Minibinder design against a bacterial Pleckstrin homology domain-containing protein from Bacillota

Target sequence: MEQIGNKKIFNFYGETDIPKHLIGFVGQYEQPLFAVKTVRDVALFTDKKILLCDKQGITGKKVEYYAVPYSKIVTYAIETAGHFDMDSEIKLFLTGGIEVEMKFLKGKNMDLLLKKVFDVINNYVTM

Starting binder sequence: GDEELEKFMNGFNVDQLELIAYDLVQELERREDILKALLKAGAPEADIERARNIVKTVRYLALRWIAKLDEKKAQ

Backbone model:
Amino acid sequence: MEQIGNKKIFNFYGETDIPKHLIGFVGQYEQPLFAVKTVRDVALFTDKKILLCDKQGITGKKVEYYAVPYSKIVTYAIETAGHFDMDSEIKLFLTGGIEVEMKFLKGKNMDLLLKKVFDVINNYVTM
Amino acid sequence: GDEELEKFMNGFNVDQLELIAYDLVQELERREDILKALLKAGAPEADIERARNIVKTVRYLALRWIAKLDEKKAQ
């Protein structure tokens, strides 16, 4: 099956405080865990889903809130940077041929962030 | 690093820095895809090395601009 327009790519470059305006996307029995900076916005990890905030267009006034429940991840893969010129990434494979790529831009403490993100996904996908 | 680049980056506001950093990370992805394809194809070593150097340069620039963006967002 050919994937056309089904790939979303997010570039993570650091952990950040959970933005208060995202609490409204967290359910009553859902626990927010941590947030990760992306170039244009943020990703929020909870005990039930990954909420990927994707600023749209040149002005950035529209934001897409893309939710990936751990229960809807079919398979996932981690590719560690074995070569200096490539970033580590985590790939999520969803139903309908949808892929989400989370690239960890090389920089200070990215190995720790990569491990933290992978551990959360690994823990909640296999529950 | 390069003091001239740092001074140049200081002349941009947060919205401009965000767009520049975003464009650079998209270029980085494109260049990484090219390198990956060359490695898969077993391309000549000279071509692979050139692609590696481009990726390295684009990554360096992306990280410099992201750092400036992050600095100005904290002000």

All structures of binder and target here are modeled, and the binding outcomes are predictions drawn from them rather than measurements.

1. With A21V+D70Y, the binder is predicted to hold the target more loosely than the starting design does. Before the change, A21 on binder helix 2 only grazes target V39, while D70 on helix 3 rests against target Y13 and forms a salt bridge with K37. Tyrosine cannot keep that charge pairing, and valine adds bulk near V39. The mutant has no reliable modeled pose, and either substitution could be responsible. The starting design remains the current lead.

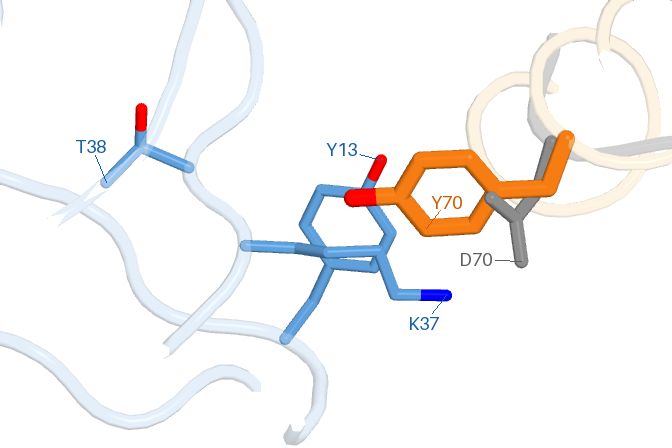
D70Y overlaid on the earlier pose, with the old side chain gray, the new one orange, and target Y13, K37 and T38 blue. Dashes in these pictures mark polar contacts in a single prediction; the text goes by what most predictions agree on, which may be fewer bonds.

2. Carrying V25N, the binder is expected to attach less firmly. V25 on helix 2 sits against target N11, and the mutant cannot be placed with confidence. Asparagine is more polar and less suited to a helix, either of which could explain the loss. Valine stays.

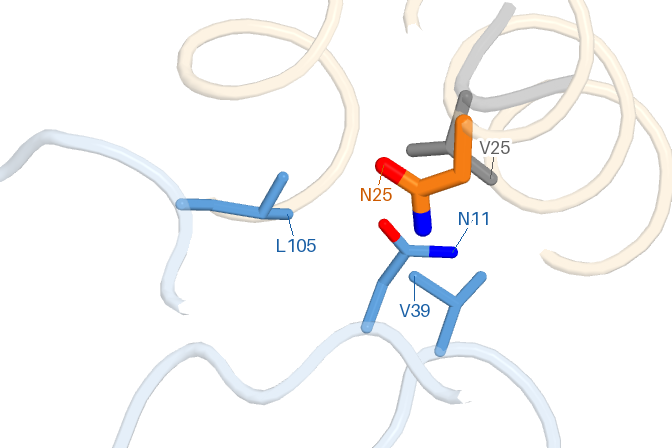
V25N overlaid on the earlier pose, near target N11, V39 and L105.

3. When introduced together, E32Q+A67D greatly improve predicted binding. On helix 2, E32 pairs with target K103 but also puts a negative charge close to target D87. Neutral Q32 hydrogen bonds to both and to the D85 backbone, and lies against M86. On helix 3, A67 has no steady contact, whereas D67 forms a salt bridge with target K108. Relief of repulsion and the added charge pair may both help, but their shares cannot be separated. This mutant becomes the current lead.

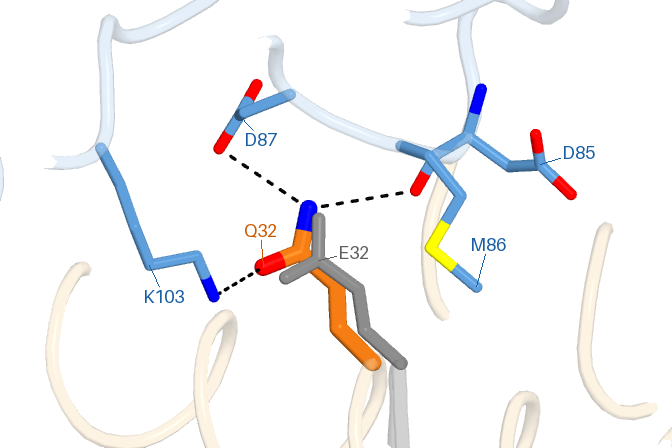
E32Q with target D85, M86, D87 and K103.

4. With R52K, the binder is predicted to bind much like the current lead. R52 on helix 3 forms a salt bridge with target loop residue D85, which lysine scarcely reaches. Elsewhere, binder E18 gains contact with target V39. The bridge from position 52 appears dispensable, but the lead keeps arginine.

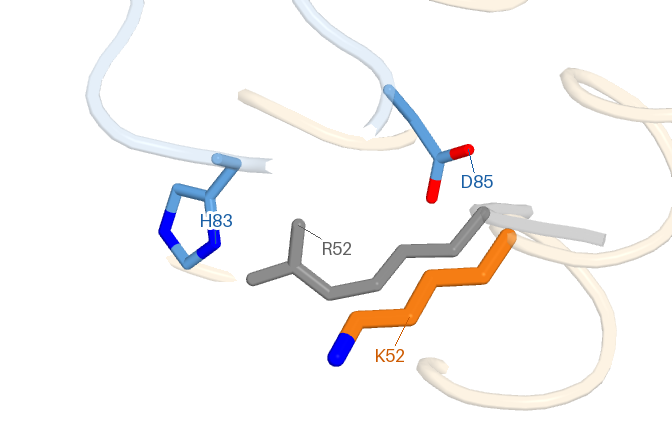
R52K with target H83 and D85.

5. Carrying R59V, the binder is expected to attach far less firmly. From helix 3, R59 hydrogen bonds to the target backbone at F84, D85 and K106 and pairs with D87, linking two target loops. Valine has neither the reach nor the charged, hydrogen-bonding tip to do this, which probably explains the loss. The model finds no dependable pose, and R59 stays.

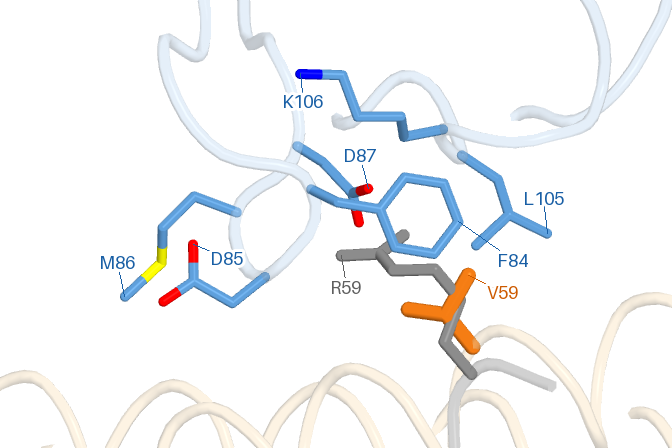
R59V overlaid on the earlier pose, among target F84, D85, D87 and K106.

6. When introduced into the current lead, E29V improves predicted binding. E29 on helix 2 touches target I9, whereas V29 settles against K103 on a target strand. Binder E18 also picks up target V39. Valine may suit the hydrocarbon stem of lysine, and it avoids the cost of stripping water from a glutamate that has no salt bridge. E29V is carried forward.

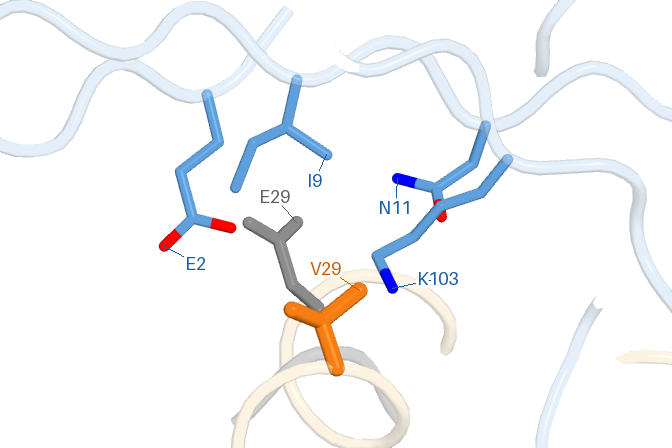
E29V with target I9, N11 and K103.

7. With L69F, modeled binding is about the same as for the current lead. L69 on helix 3 only brushes target Y13 and V39. Phenylalanine makes fuller contact with V39, but binder E18 loses its own contact there, and binder K73 comes near the like charge of target K37. These changes may offset one another, and the substitution is not kept.

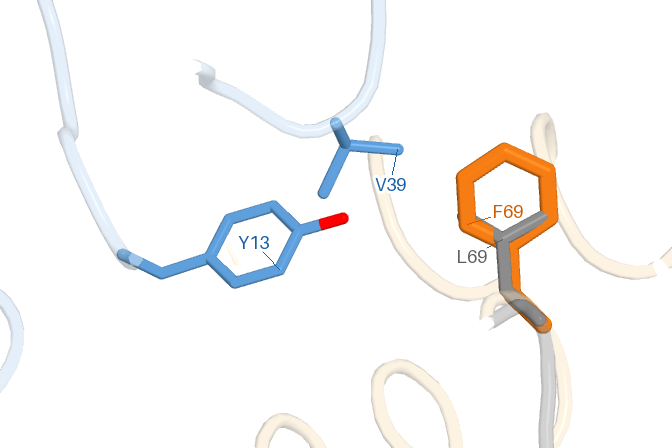
L69F with target Y13 and V39.

8. Carrying E18L, the binder is predicted to attach much less firmly. E18 on helix 2 lies against target V39 and R40 and forms salt bridges with R40 and K55. Leucine offers similar bulk without charge, and the mutant has no trustworthy pose. This basic patch seems to need an acidic partner. E18 stays.

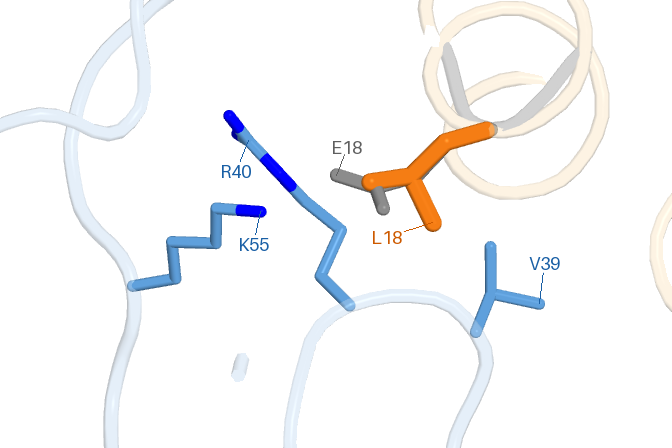
E18L overlaid on the earlier pose, beside target V39, R40 and K55.

9. When introduced into helix 2, Q32H+L35W impair predicted binding. H32 keeps contact with target M86 but trades glutamine's hydrogen bonds to the D85 backbone and to D87 for bonding to the D87 backbone. W35 retains leucine's contacts with target D85 and M86 and adds H83. Other contacts appear too, yet binder V55 leaves target D85 and binder R59 loses its bond to the target K106 backbone. The rings may disturb the fit around this loop, though neither is tested alone. Both are dropped.

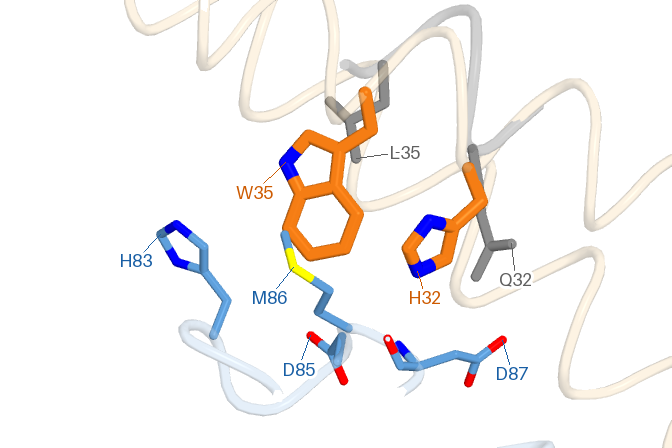
Q32H+L35W with target H83, D85, M86 and D87.

10. With L19K+I66P, the binder is predicted to bind far more loosely. On helix 2, K19 lies along target R40, G57 and I58, where leucine only skims R40 and I58. On helix 3, P66 keeps isoleucine's contact with target Y13 but loses V39, and binder R59 loses its bond to the target D85 backbone. Proline disrupts helical hydrogen bonding and is the likelier cause, although the pairing leaves that unproven. The lead is unchanged.

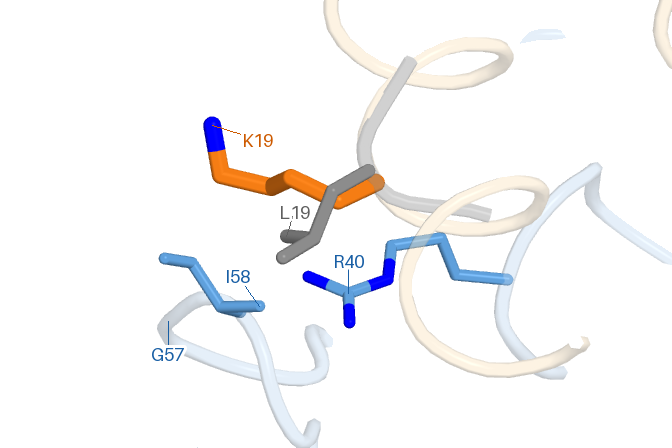
L19K near target R40, G57 and I58, with the old binder overlaid on the new pose.

11. Carrying R52S+L63Q, both on helix 3, the binder is expected to attach about as firmly as the current lead. S52 replaces the salt bridge to target D85 with a hydrogen bond. Q63 gives up leucine's contacts with target L105, G107 and K108 and merely grazes K106. Gains elsewhere, including binder V25 against target L105 and binder L39 against target H83, may compensate. Neither substitution is kept.

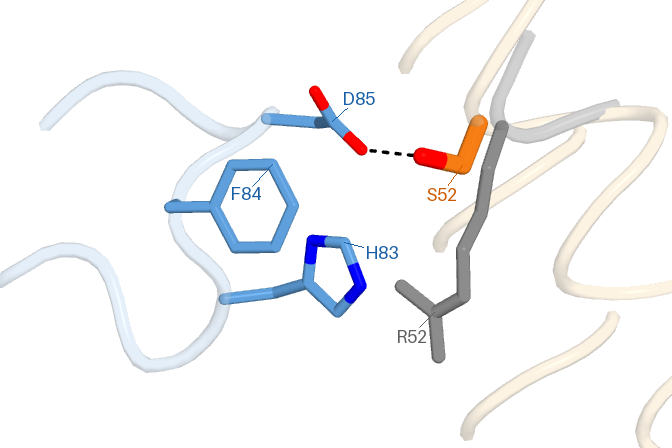
R52S with target H83, F84 and D85.

12. When introduced into this binder, Y22H has little effect on predicted binding. Y22 on helix 2 covers target V39 and R40, while the smaller histidine ring meets only R40. The V39 contact from this position therefore seems to add little. The lead retains tyrosine.

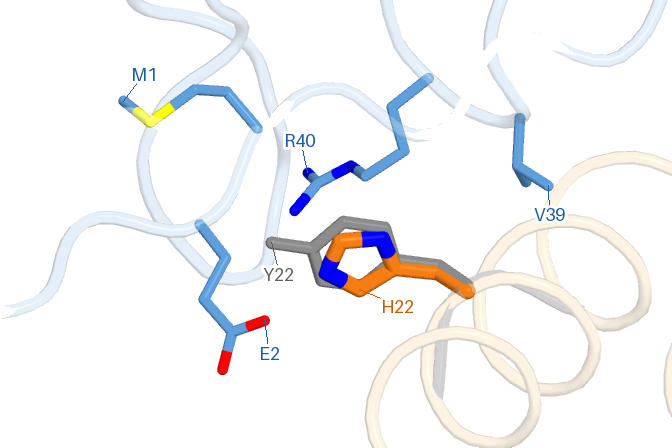
Y22H with target V39 and R40.

13. With E18Y, the binder is predicted to hold the target much more loosely. Tyrosine still leans on target R40 but loses glutamate's contact with V39 and its salt bridges with R40 and K55. As with leucine, the missing charge is the likely cause, and a hydroxyl appears to be no replacement. The mutant is set aside.

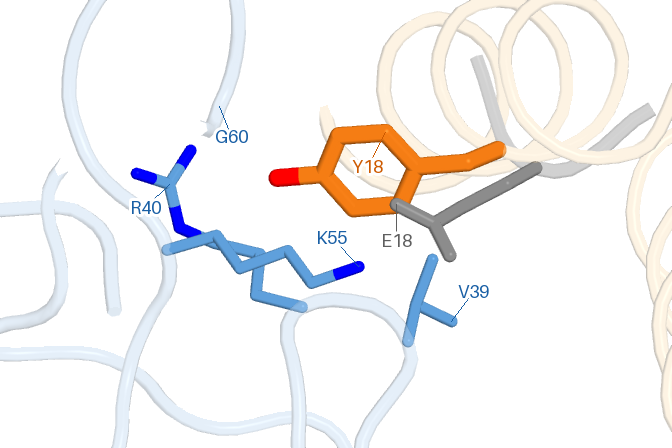
E18Y with target V39, R40 and K55.

14. Carrying L63F, the binder is expected to attach more firmly. Leucine touches target L105, G107 and K108, while phenylalanine spans L105, K106 and G107 and reaches Y13 on a strand. Binder V25 and R59 also gain packing against target L105 and K106, respectively. The broad ring plausibly fills the space between loop and strand more fully. This mutant becomes the current lead.

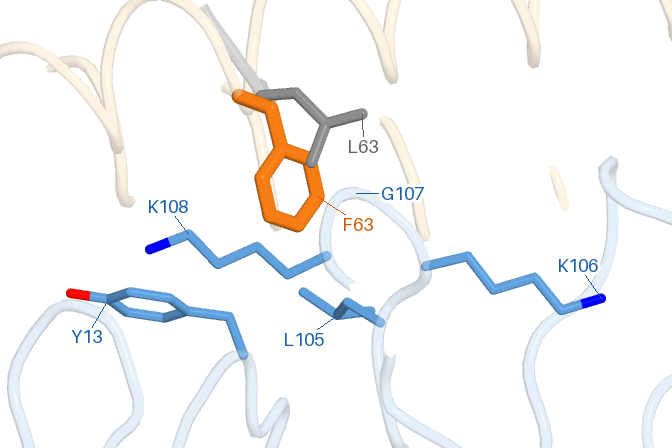
L63F with target Y13 and the loop from L105 to K108.

15. When introduced into the current lead, L35K severely impairs predicted binding. L35 on helix 2 nestles against target D85 and M86, and the mutant yields no convincing pose. Although D85 might seem to invite a positive charge, the result suggests that nonpolar contact around M86 matters more here. Leucine stays.

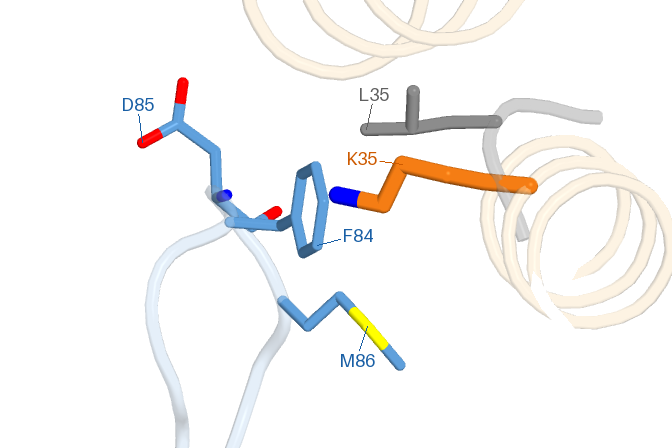
L35K with target F84, D85 and M86.

16. With V25Y+F63T, modeled binding is far looser. Y25 touches target N11 and L105, as valine does, but T63 has no steady contact where phenylalanine meets Y13 and L105 to G107. Binder R59 also loses its hold on target K106. Removing the ring probably hurts, yet the earlier mutant containing L63Q tolerates little contact at this position. Crowding by Y25 or threonine's poorer fit to a helix may therefore contribute. Both substitutions are dropped.

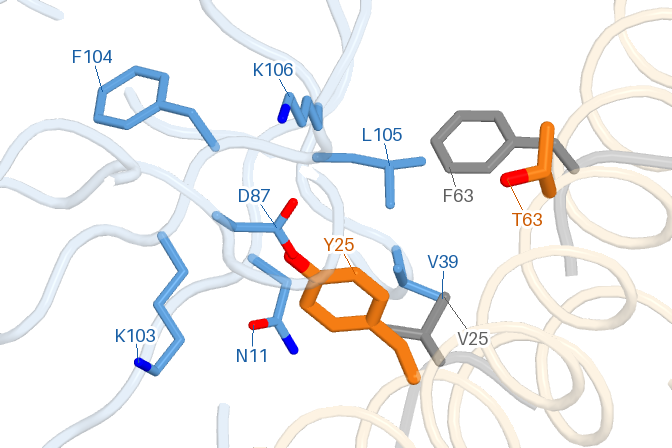
V25Y+F63T with target N11, V39, L105 and K106.

17. Carrying E18F, the binder is predicted to attach far less firmly. Phenylalanine keeps contact with target R40 but loses the salt bridge to K55. Farther along helix 2, binder A21 leaves target V39, and binder K36 leaves target M86 and E89. As with leucine and tyrosine, packing apparently cannot make up for the lost negative charge. E18 stays.

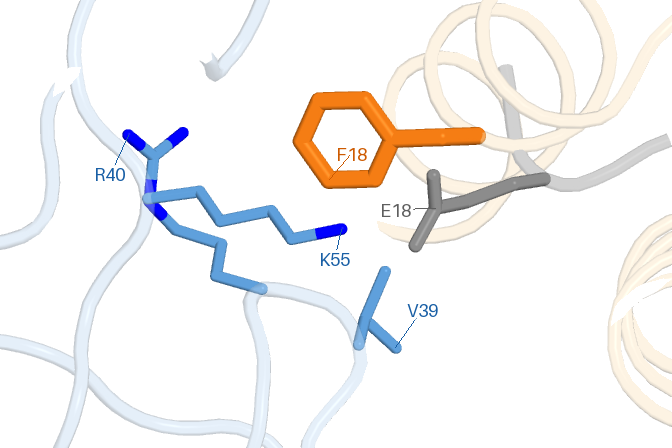
E18F with target V39, R40 and K55.

The best design overall is mutant 14, which carries E29V+E32Q+L63F+A67D. It is predicted to bind far more tightly than the starting design, and its interface is modeled with confidence.

Final binder sequence: GDEELEKFMNGFNVDQLELIAYDLVQELVRRQDILKALLKAGAPEADIERARNIVKTVRYLAFRWIDKLDEKKAQ

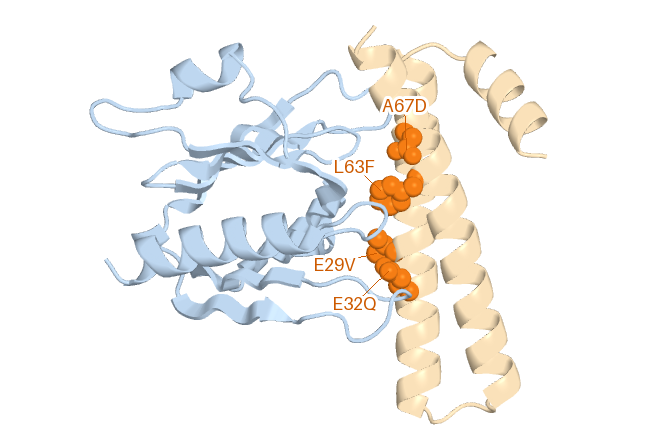
The whole final complex, with the target pale blue, the binder pale orange, and side chains that differ from the start as orange spheres.

The predictions favor a binder that matches two oppositely charged regions of the target. Binder position 18 needs an acid, here glutamate, facing target R40 and K55. Position 59 favors arginine, which pairs with target D87 and bonds to the backbone at D85 and K106. Nearby, neutral glutamine at binder position 32 suits the acidic loop, although its gain is seen only together with A67D, whose salt bridge is absent from the final model.

Around these polar contacts, the predictions favor nonpolar side chains: valine at 25 against target N11 and L105, valine at 29 against K103, leucine at 35 against M86, and phenylalanine at 63 between Y13 and the L105 loop. Binder I66 and D70 complete the interface around target Y13, V39 and K37, though neither is varied alone. Binder positions 22, 52 and 69 tolerate the substitutions tried.

The predictions argue against removing the charge at binder position 18 or 59, placing asparagine at 25 or lysine at 35, and, less certainly, putting proline in helix 3 or bulky rings at 32 and 35 together. Added contact alone does not ensure better predicted binding, so each side chain should match the charge and shape of the surface it faces.